# Reading a binder against a Mor activator domain, one change at a time

The surface covered here is a greasy strip with charged edges. Leucines, isoleucines and a phenylalanine on the target's helices form its middle, while lysines, arginines and a few glutamates line its sides. The target is the Mor transcription activator domain-containing protein from Bacteroidota, and the binder is a small helical protein. Everything said here about structure and binding is calculated by prediction; none of it has been measured in a lab.

Target sequence: MTENRKHILDRFQEHLNLSYGTYCERHGIPESLPGLITFLIDQGLIPPVAVKRYAVLKEFEELYPAQGNHKTRTVNTLADKFNIPERTIWGILKYREQKGKGKAGK

Starting binder: DEDEDDAEERRELRQLAEDALNLARDFLRFNGVDDPDAIEVLEAMERDILRRIGDLSRSEVFRMLTSLFAYVIFYIAEDDEEEEAEERRRRRH

Co-folded model of the target and the binder:
Amino acid sequence: MTENRKHILDRFQEHLNLSYGTYCERHGIPESLPGLITFLIDQGLIPPVAVKRYAVLKEFEELYPAQGNHKTRTVNTLADKFNIPERTIWGILKYREQKGKGKAGK
Amino acid sequence: DEDEDDAEERRELRQLAEDALNLARDFLRFNGVDDPDAIEVLEAMERDILRRIGDLSRSEVFRMLTSLFAYVIFYIAEDDEEEEAEERRRRRH
């Protein structure tokens, strides 16, 4: 339900807003963008799989045209760079494609 | 009168807000979010932050950015949970 979802989100935002500011004040450090991201990660709020998707796909988008649109070569390069299995990168690419095709229907 | 220091801080806050908004947009995009309703909410938050950036304190900027990231995190977590539940149903067949 959109209404119920909105209420949960509003409460989540309200608690999180106060938490980061309070954390910074308590530790005597200035608020910063890297600090906010680190705080969210330390709180366990950012799913590790979502971070991995972001990092891999952002680098793929930049590297793929630079390597002549060669998908397999790009995957191999990223696997070496991130020190993760090639199958994990192929899985992330498949995830992105499945999300797009699932909404378009067949 | 430290007008130039204030102007430099305003520029830094604006750049920081723009960087955070680009990160939020990219984070949604790379996690497969192309839902028009989700994008519309994100864009409304962007407009509010950038319209007000000249008058917001540093703390106010970070509270708004935190709300932005809370939205992004919430949406991705719910979208992934929905997809996992659907995949489990298909596996049972």
């Amino acid at each position: 339900m959109t209404e119920n979802r909105k209420h949960i989100l509003d409460r989540f935002q309200e608690h999180l807003n106060l938490s980061y500011g309070t954390y910074c004040e308590r530790h005597g450090i200035p608020e910063s963008l890297p600090g906010l991201i680190t705080f969210l990660i330390d709180q366990g709020l950012i799913p590790p799989v979502a971070v991995k998707r972001y990092a891999v796909l952002k680098e793929f988008e930049e590297l793929y045209p630079a390597q002549g649109n060669h998908k397999t070569r790009t995957v191999n390069t990223l696997a070496d760079k991130f020190n993760i299995p090639e199958r994990t990168i192929w899985g992330i690419l498949k995830y992105r494609e499945q999300k797009g095709k699932g909404k378009a229907g067949k | 009168d430290e007008d130039e220091d204030d102007a430099e801080e305003r520029r830094e806050l604006r750049q920081l807000a723009e960087d955070a908004l680009n990160l939020a947009r990219d984070f949604l995009r790379f996690n497969g979010v192309d839902d028009p309703d989700a994008i519309e909410v994100l864009e409304a938050m962007e407009r509010d932050i950038l319209r007000r950036i000249g008058d917001l304190s540093r703390s106010e900027v970070f509270r708004m950015l935190t709300s932005l990231f809370a939205y992004v995190i919430f949406y991705i977590a719910e979208d992934d949970e929905e997809e996992e539940a659907e995949e489990r149903r298909r596996r049972r067949h």

The starting binder meets the target mainly through its helices 1 and 3. From helix 1, L16 and A20 rest on the target's L33, while F27 and F30 reach its Y54. From helix 3, F69 sits among the target's L33, L36, I37 and L40, and F74 covers its R5, I8 and L9. Around them, binder acids pair with target bases: D26 with K58, E78 with R5, D79 with K99.

Each round changes the baseline, meaning the best design so far. A change is carried forward only if the predicted result beats that baseline.

## 1. L23→V with T66→R

What happens when L23, in helix 1, becomes a shorter valine and T66, in helix 3, becomes a long, charged arginine?

Prediction: the pair is deleterious, and the baseline stays as it was. L23 leans on the target's I37 and Y54, whereas V23 only grazes Y54. T66 touches the target's L16, N17 and L36; R66 gains a salt bridge with E31 and a hydrogen bond to N17 but loses L16. Perhaps a charged side chain is a poor neighbor for this greasy patch, though the two changes are not separated.

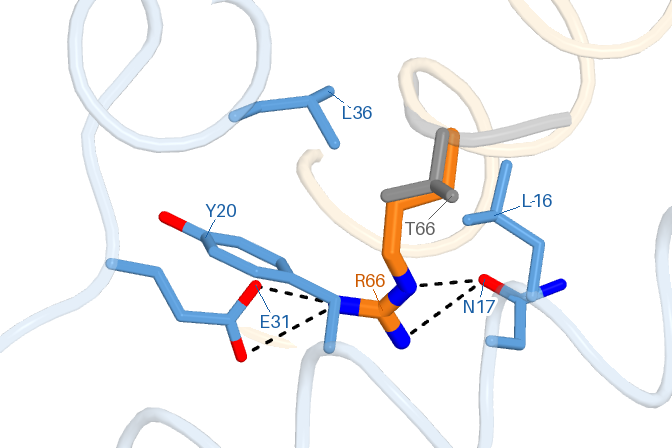
T66→R in close-up, with the old side chain gray, the new one orange and the target's L16, N17, Y20, E31 and L36 blue. Here and below, any dashes link polar atoms that lie close in one sampled model; some don't hold up in repeat predictions, and the text doesn't count them.

## 2. A20→R with R58→S and S59→A

Can helix 1 carry an arginine at position 20 while R58 and S59, at the start of helix 3, are trimmed to serine and alanine?

Prediction: this is a far poorer predicted binder, so the baseline is kept. Before the changes, A20 rests on the target's L33, and R58 and S59 both hydrogen-bond to its E31. Afterward the model cannot place the binder with confidence, so there are no new contacts to interpret. Putting a large charge against L33 may hurt, but the lost polar contacts could matter too.

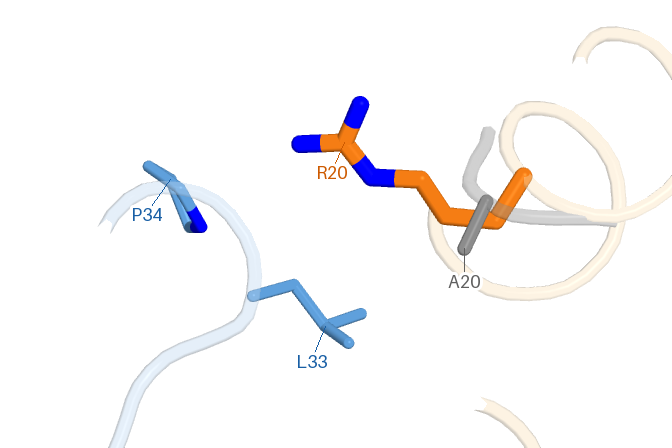
A20→R, shown with the target's L33 and P34.

## 3. L23→I with F62→M

Does the interface prefer a branched isoleucine at position 23 and a flexible methionine in place of the aromatic F62 in helix 3?

Prediction: the pair is beneficial and becomes the new baseline. I23 touches the target's L33, I37 and Y54 only lightly. F62 covers the target's Y20, E31, S32 and L33; M62 keeps E31 and S32 and adds L36. Methionine's flexibility may suit this edge, but the round cannot say which change helps.

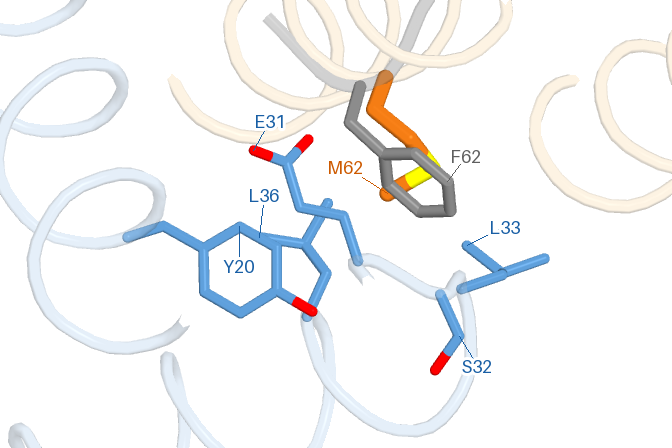
F62→M beside the target's Y20, E31, S32, L33 and L36.

## 4. A20→E with D34→M and D80→L

What if A20 becomes acidic, while D34, in the loop after helix 1, and D80, in helix 3, both turn greasy?

Prediction: binding is reduced, and none of the three is carried forward. E20 still touches the target's L33. M34 gives up D34's contact with K103 and only skims K99. L80 settles against P47 and V49, where D80 had merely brushed P47 and R53. An acid on greasy L33 is one plausible cost, and the loss of D34's negative charge near K103 is another.

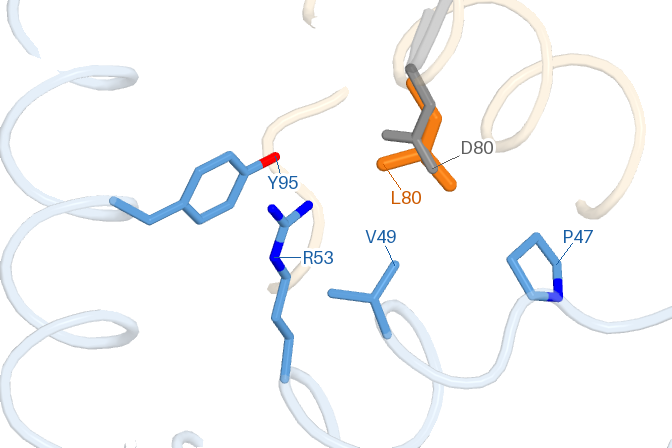
D80→L, with the target's P47, V49, R53 and Y95 drawn.

## 5. A70→R

Is there room for an arginine at position 70, where helix 3 passes close to the target?

Prediction: strongly deleterious, so A70 stays. Alanine lies against the target's F12 and Q13; with arginine, the model no longer settles on a trustworthy complex. As this is the only change, the drop belongs to it. The likely reason is size, charge or both, in a spot filled by a very small side chain.

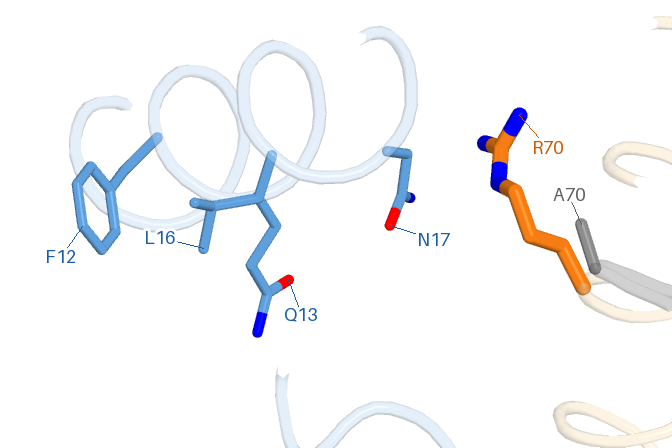
A70→R, shown near the target's F12, Q13, L16 and N17.

## 6. I23→V with F30→L

Can two helix 1 side chains shrink, I23 to valine and F30 to leucine?

Prediction: neutral, and the baseline is unchanged. V23 keeps only a light touch on the target's Y54. L30 still covers Y54, L57 and K58 but lets go of E61. Leucine is smaller than phenylalanine yet still nonpolar, which may be why so little is lost.

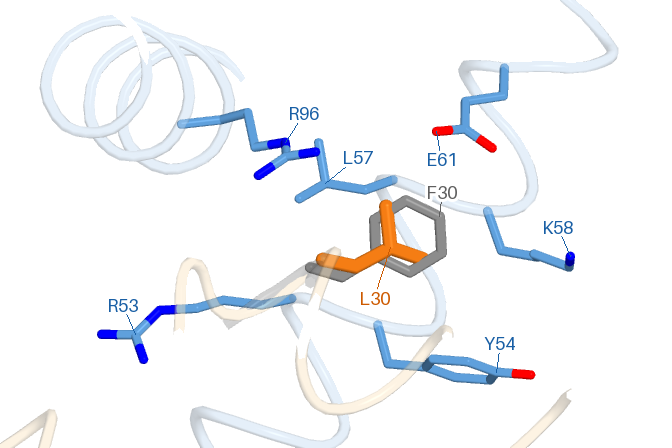
F30→L, with the target's R53, Y54, L57, K58, E61 and R96 drawn.

## 7. R29→I

How much does R29, a charged helix 1 residue, contribute compared with a greasy isoleucine?

Prediction: binding is about the same, so R29 remains. It forms a salt bridge with the target's E61 but also sits near the positive R96. I29 loses the first and relieves the second, keeping just a faint contact with R96. The two effects may roughly cancel.

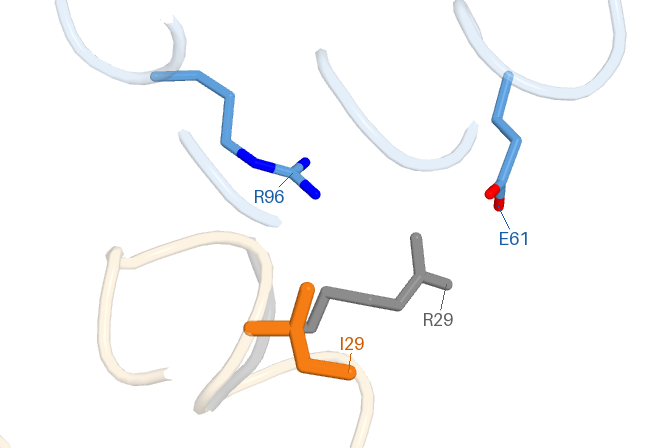
R29→I beside the target's E61 and R96.

## 8. E82→L

Does a leucine at position 82 of helix 3 find anything greasy to hold?

Prediction: no real difference, and E82 stays in the baseline. Neither glutamate nor leucine makes a lasting contact with the target. With nothing to grip, a greasier side chain has little to offer here.

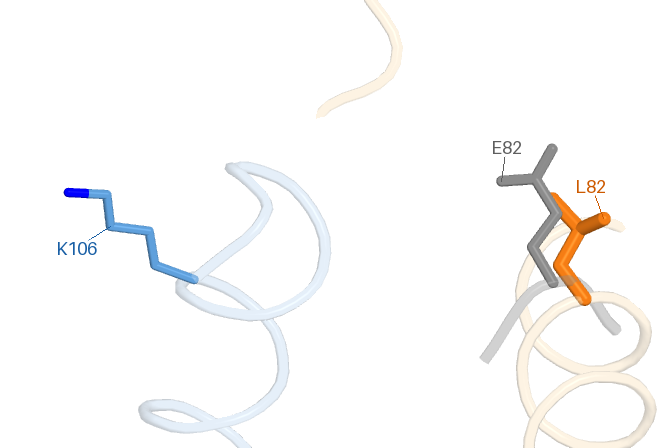
E82→L, with the target's K106 drawn.

## 9. D80→L

What does D80→L do by itself, without the partners it had in round 4?

Prediction: it is a better predicted binder and the new baseline. L80 again rests on the target's P47 and V49, a nonpolar match that aspartate cannot offer. Nearby, the binder's E83 now forms a salt bridge with R53, so that target charge still has a partner. The fall in round 4 therefore probably traces to A20→E, D34→M or their combination.

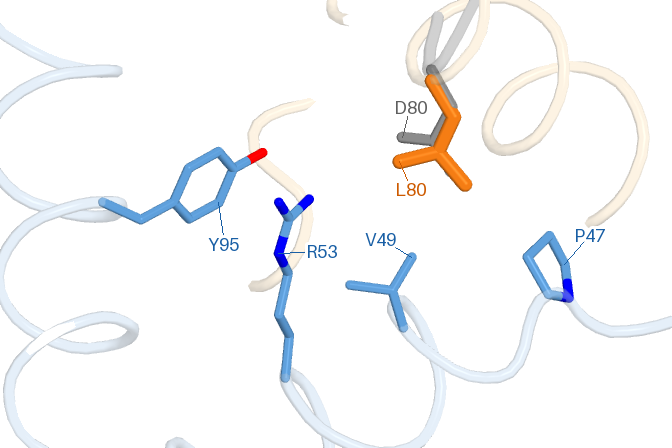
D80→L as a single change, with the target's P47, V49, R53 and Y95.

## 10. A20→Y with D37→N

Could an aromatic ring at position 20 use the greasy strip better than alanine, while D37, in helix 2, loses its charge?

Prediction: binding is greatly reduced, and the baseline holds. Y20 does reach both L33 and I37 on the target. N37, however, drops D37's contacts with M1 and its salt bridge with R5. More contact at position 20 does not rescue the design; the ring's bulk may be the problem, though D37→N is not ruled out.

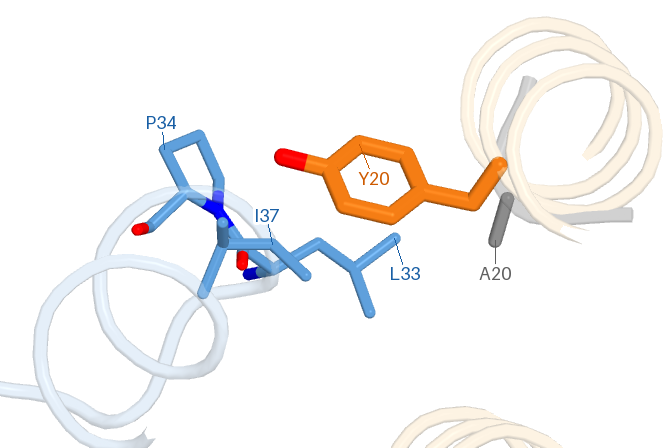
A20→Y, shown against the target's L33, P34 and I37.

## 11. F27→L with I73→V

Can the facing side chains F27, in helix 1, and I73, in helix 3, both be made smaller?

Prediction: the pair is beneficial and is carried forward. L27 keeps the target's Y54 but releases I46 and V51. V73 holds on to F12, L45 and I46 and releases L40. Contacts are lost rather than gained, so they do not explain the improvement, nor show which change drives it.

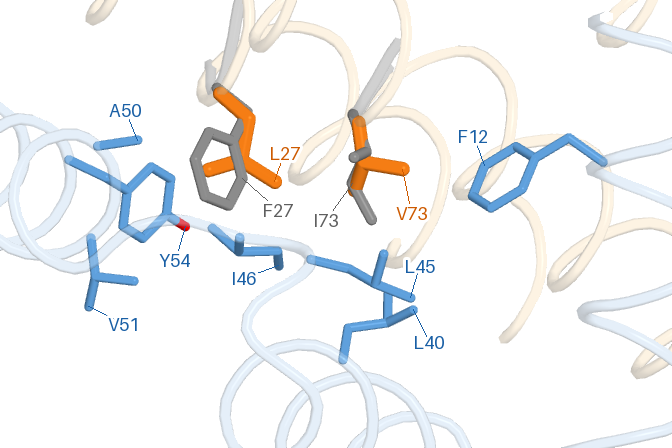
F27→L and I73→V, with the target's F12, L40, L45, I46, A50, V51 and Y54.

## 12. D19→N with A70→V

Is valine, greasy and only modestly larger, acceptable at position 70 when D19 in helix 1 is also neutralized?

Prediction: a much poorer predicted binder, so both originals stay. V70 touches the same target residues as A70: F12, Q13 and L16. N19 loses only D19's faint contact with L33. These contacts do not account for so large a drop; extra bulk at position 70 is a possible cause, but unproven.

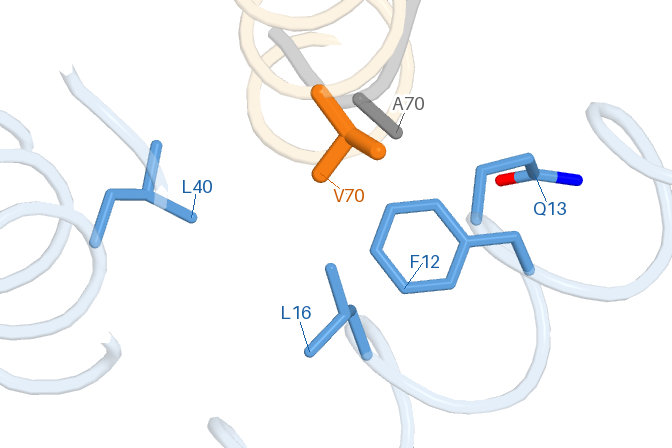
A70→V near the target's F12, Q13, L16 and L40.

## 13. M62→Y

Would a tyrosine at position 62 do better than the methionine now in the baseline?

Prediction: deleterious, and M62 is retained. Y62 still covers the target's E31 and S32, and its side chain hydrogen-bonds to the backbone of L33, but it loses L36. The extra hydrogen bond evidently does not make up the difference. A rigid aromatic ring may simply suit this spot less well than flexible methionine.

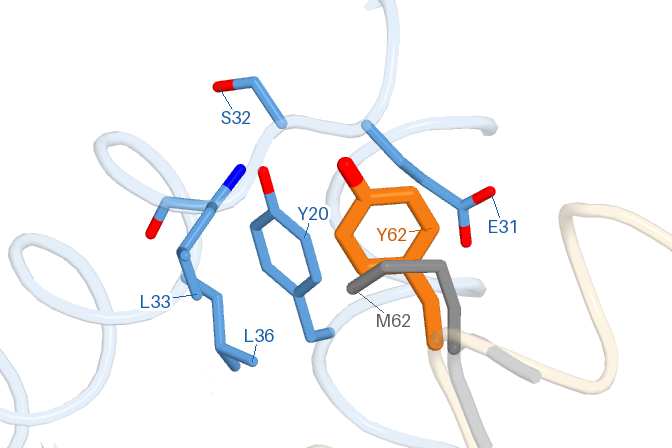
M62→Y, with the target's Y20, E31, S32, L33 and L36.

## 14. E78→Y with L80→Y

What if two helix 3 positions, acidic E78 and greasy L80, both become tyrosine?

Prediction: binding is reduced, leaving the baseline in place. Y78 still lies on the target's R5 but cannot form E78's salt bridge. Y80 has no lasting contact, whereas L80 rests on P47 and V49. Losing a charge pair and a greasy contact together fits the result, though their shares are unknown.

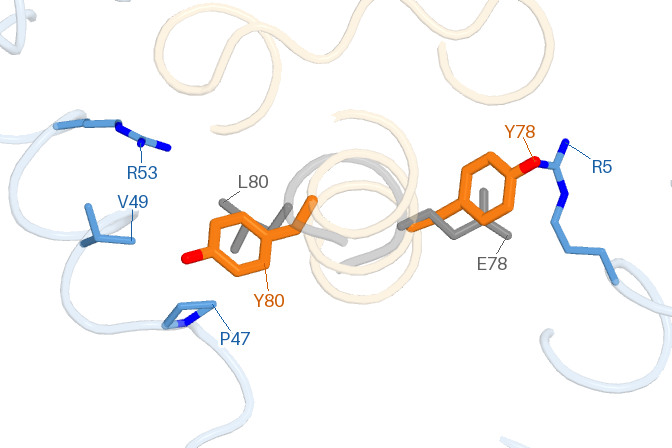
E78→Y and L80→Y, shown with the target's R5, P47, V49 and R53.

## 15. L27→F with S67→G and Y75→R

Can position 27 go back to phenylalanine while S67 loses its side chain and Y75 becomes charged, both in helix 3?

Prediction: neutral overall, so the baseline does not move. F27 regains the target's I46 alongside Y54. G67 keeps a hydrogen bond to Q13 through its own backbone but loses the one to N17. R75 trades Y75's contact with L9 for a place near R5, another positive charge. Gains and losses may balance, but the round cannot divide them.

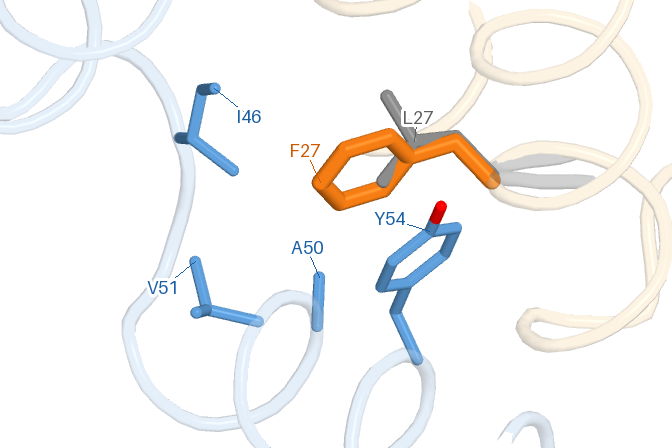
L27→F beside the target's I46, A50, V51 and Y54.

## 16. Y75→W with L80→V

Do a larger aromatic at position 75 and a smaller greasy residue at position 80 make any difference?

Prediction: binding is essentially unchanged, and neither is adopted. W75 stays on the target's L9, and V80 stays on P47 and V49. Both swaps preserve the nonpolar character of the original, which fits the flat result.

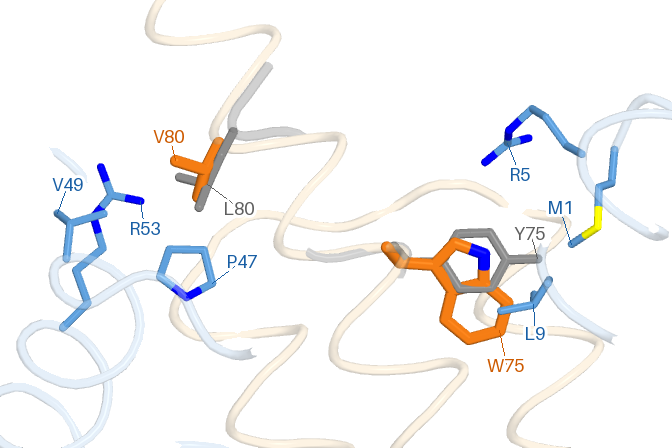
Y75→W and L80→V, with the target's M1, R5, L9, P47, V49 and R53.

## 17. R58→H with Y75→R and A77→N

What do three helix 3 changes do together: histidine at 58, arginine at 75 and asparagine at 77?

Prediction: the trio is beneficial and becomes the baseline. H58 only skims the target's E31, much as R58 did. R75 again leaves L9 and sits near the like-charged R5. N77 is the clearest gain: A77 had no lasting contact, while N77's side chain hydrogen-bonds to the backbone of L45 and also touches P47. That polar contact may be what helps, but no round tests it alone.

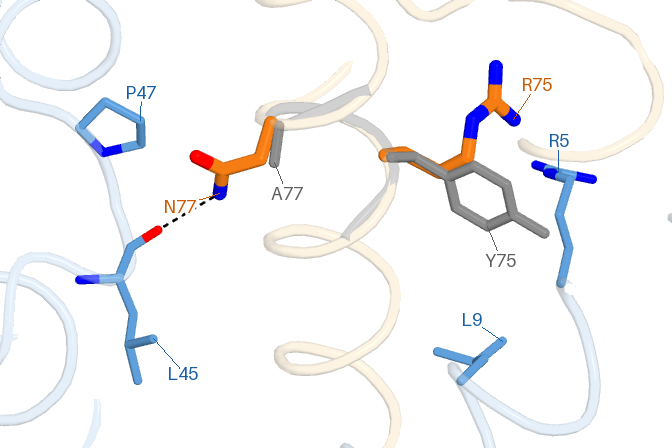
Y75→R and A77→N, with the target's R5, L9, L45 and P47.

## The final design

The last baseline is the best design overall, and its predicted binding is far better than the starting binder's. It carries I23, L27, H58, M62, V73, R75, N77 and L80.

Final binder: DEDEDDAEERRELRQLAEDALNIARDLLRFNGVDDPDAIEVLEAMERDILRRIGDLSHSEVMRMLTSLFAYVVFRINEDLEEEEAEERRRRRH

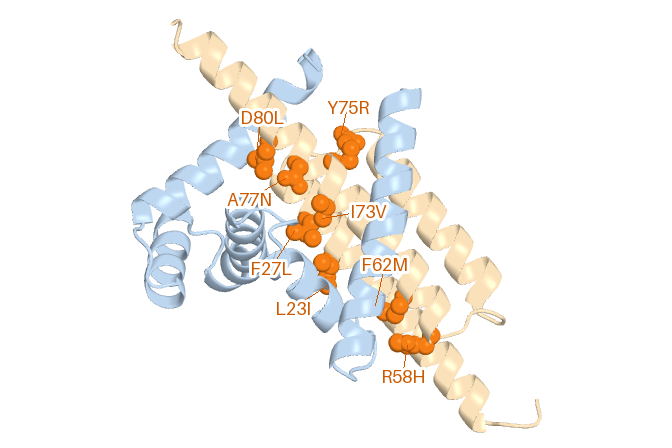
The whole final complex, with the target pale blue, the binder pale orange and the side chains that differ from the start as orange spheres.

## What this target wants from a binder

The predictions favor a greasy core with charges at its rim. In the core, F69 lies among the target's L33, L36, I37 and L40, while F74 covers I8 and L9. Neither was varied, so their importance is inferred from contacts alone.

Position 80 gives the clearest lesson: it wants a modest nonpolar side chain against P47 and V49. Leucine is predicted to beat aspartate, valine does about as well in a paired round, and tyrosine appears in a poorer pair. At position 62, methionine is favored over tyrosine, and probably over phenylalanine.

Position 70 should stay small. Arginine alone is very damaging there, and valine also fails badly, though alongside D19→N. Position 20 looks similar: arginine, glutamate and tyrosine all appear in poorer designs, but always with other changes.

At the rim, acids suit the target's bases: D26 faces K58, E78 faces R5, D79 faces K99, and E83 faces both R53 and K99. Keeping E78 is the cautious choice, since its loss was tested only alongside L80→Y. N77 is a promising polar contact near L45, still to be isolated.

Some positions are forgiving. R29 tolerates isoleucine, E82 gains nothing from leucine, and F30 appears to accept leucine. What the predictions advise against is bulk or charge where alanine meets the greasy strip, and counting contacts as though more were always better.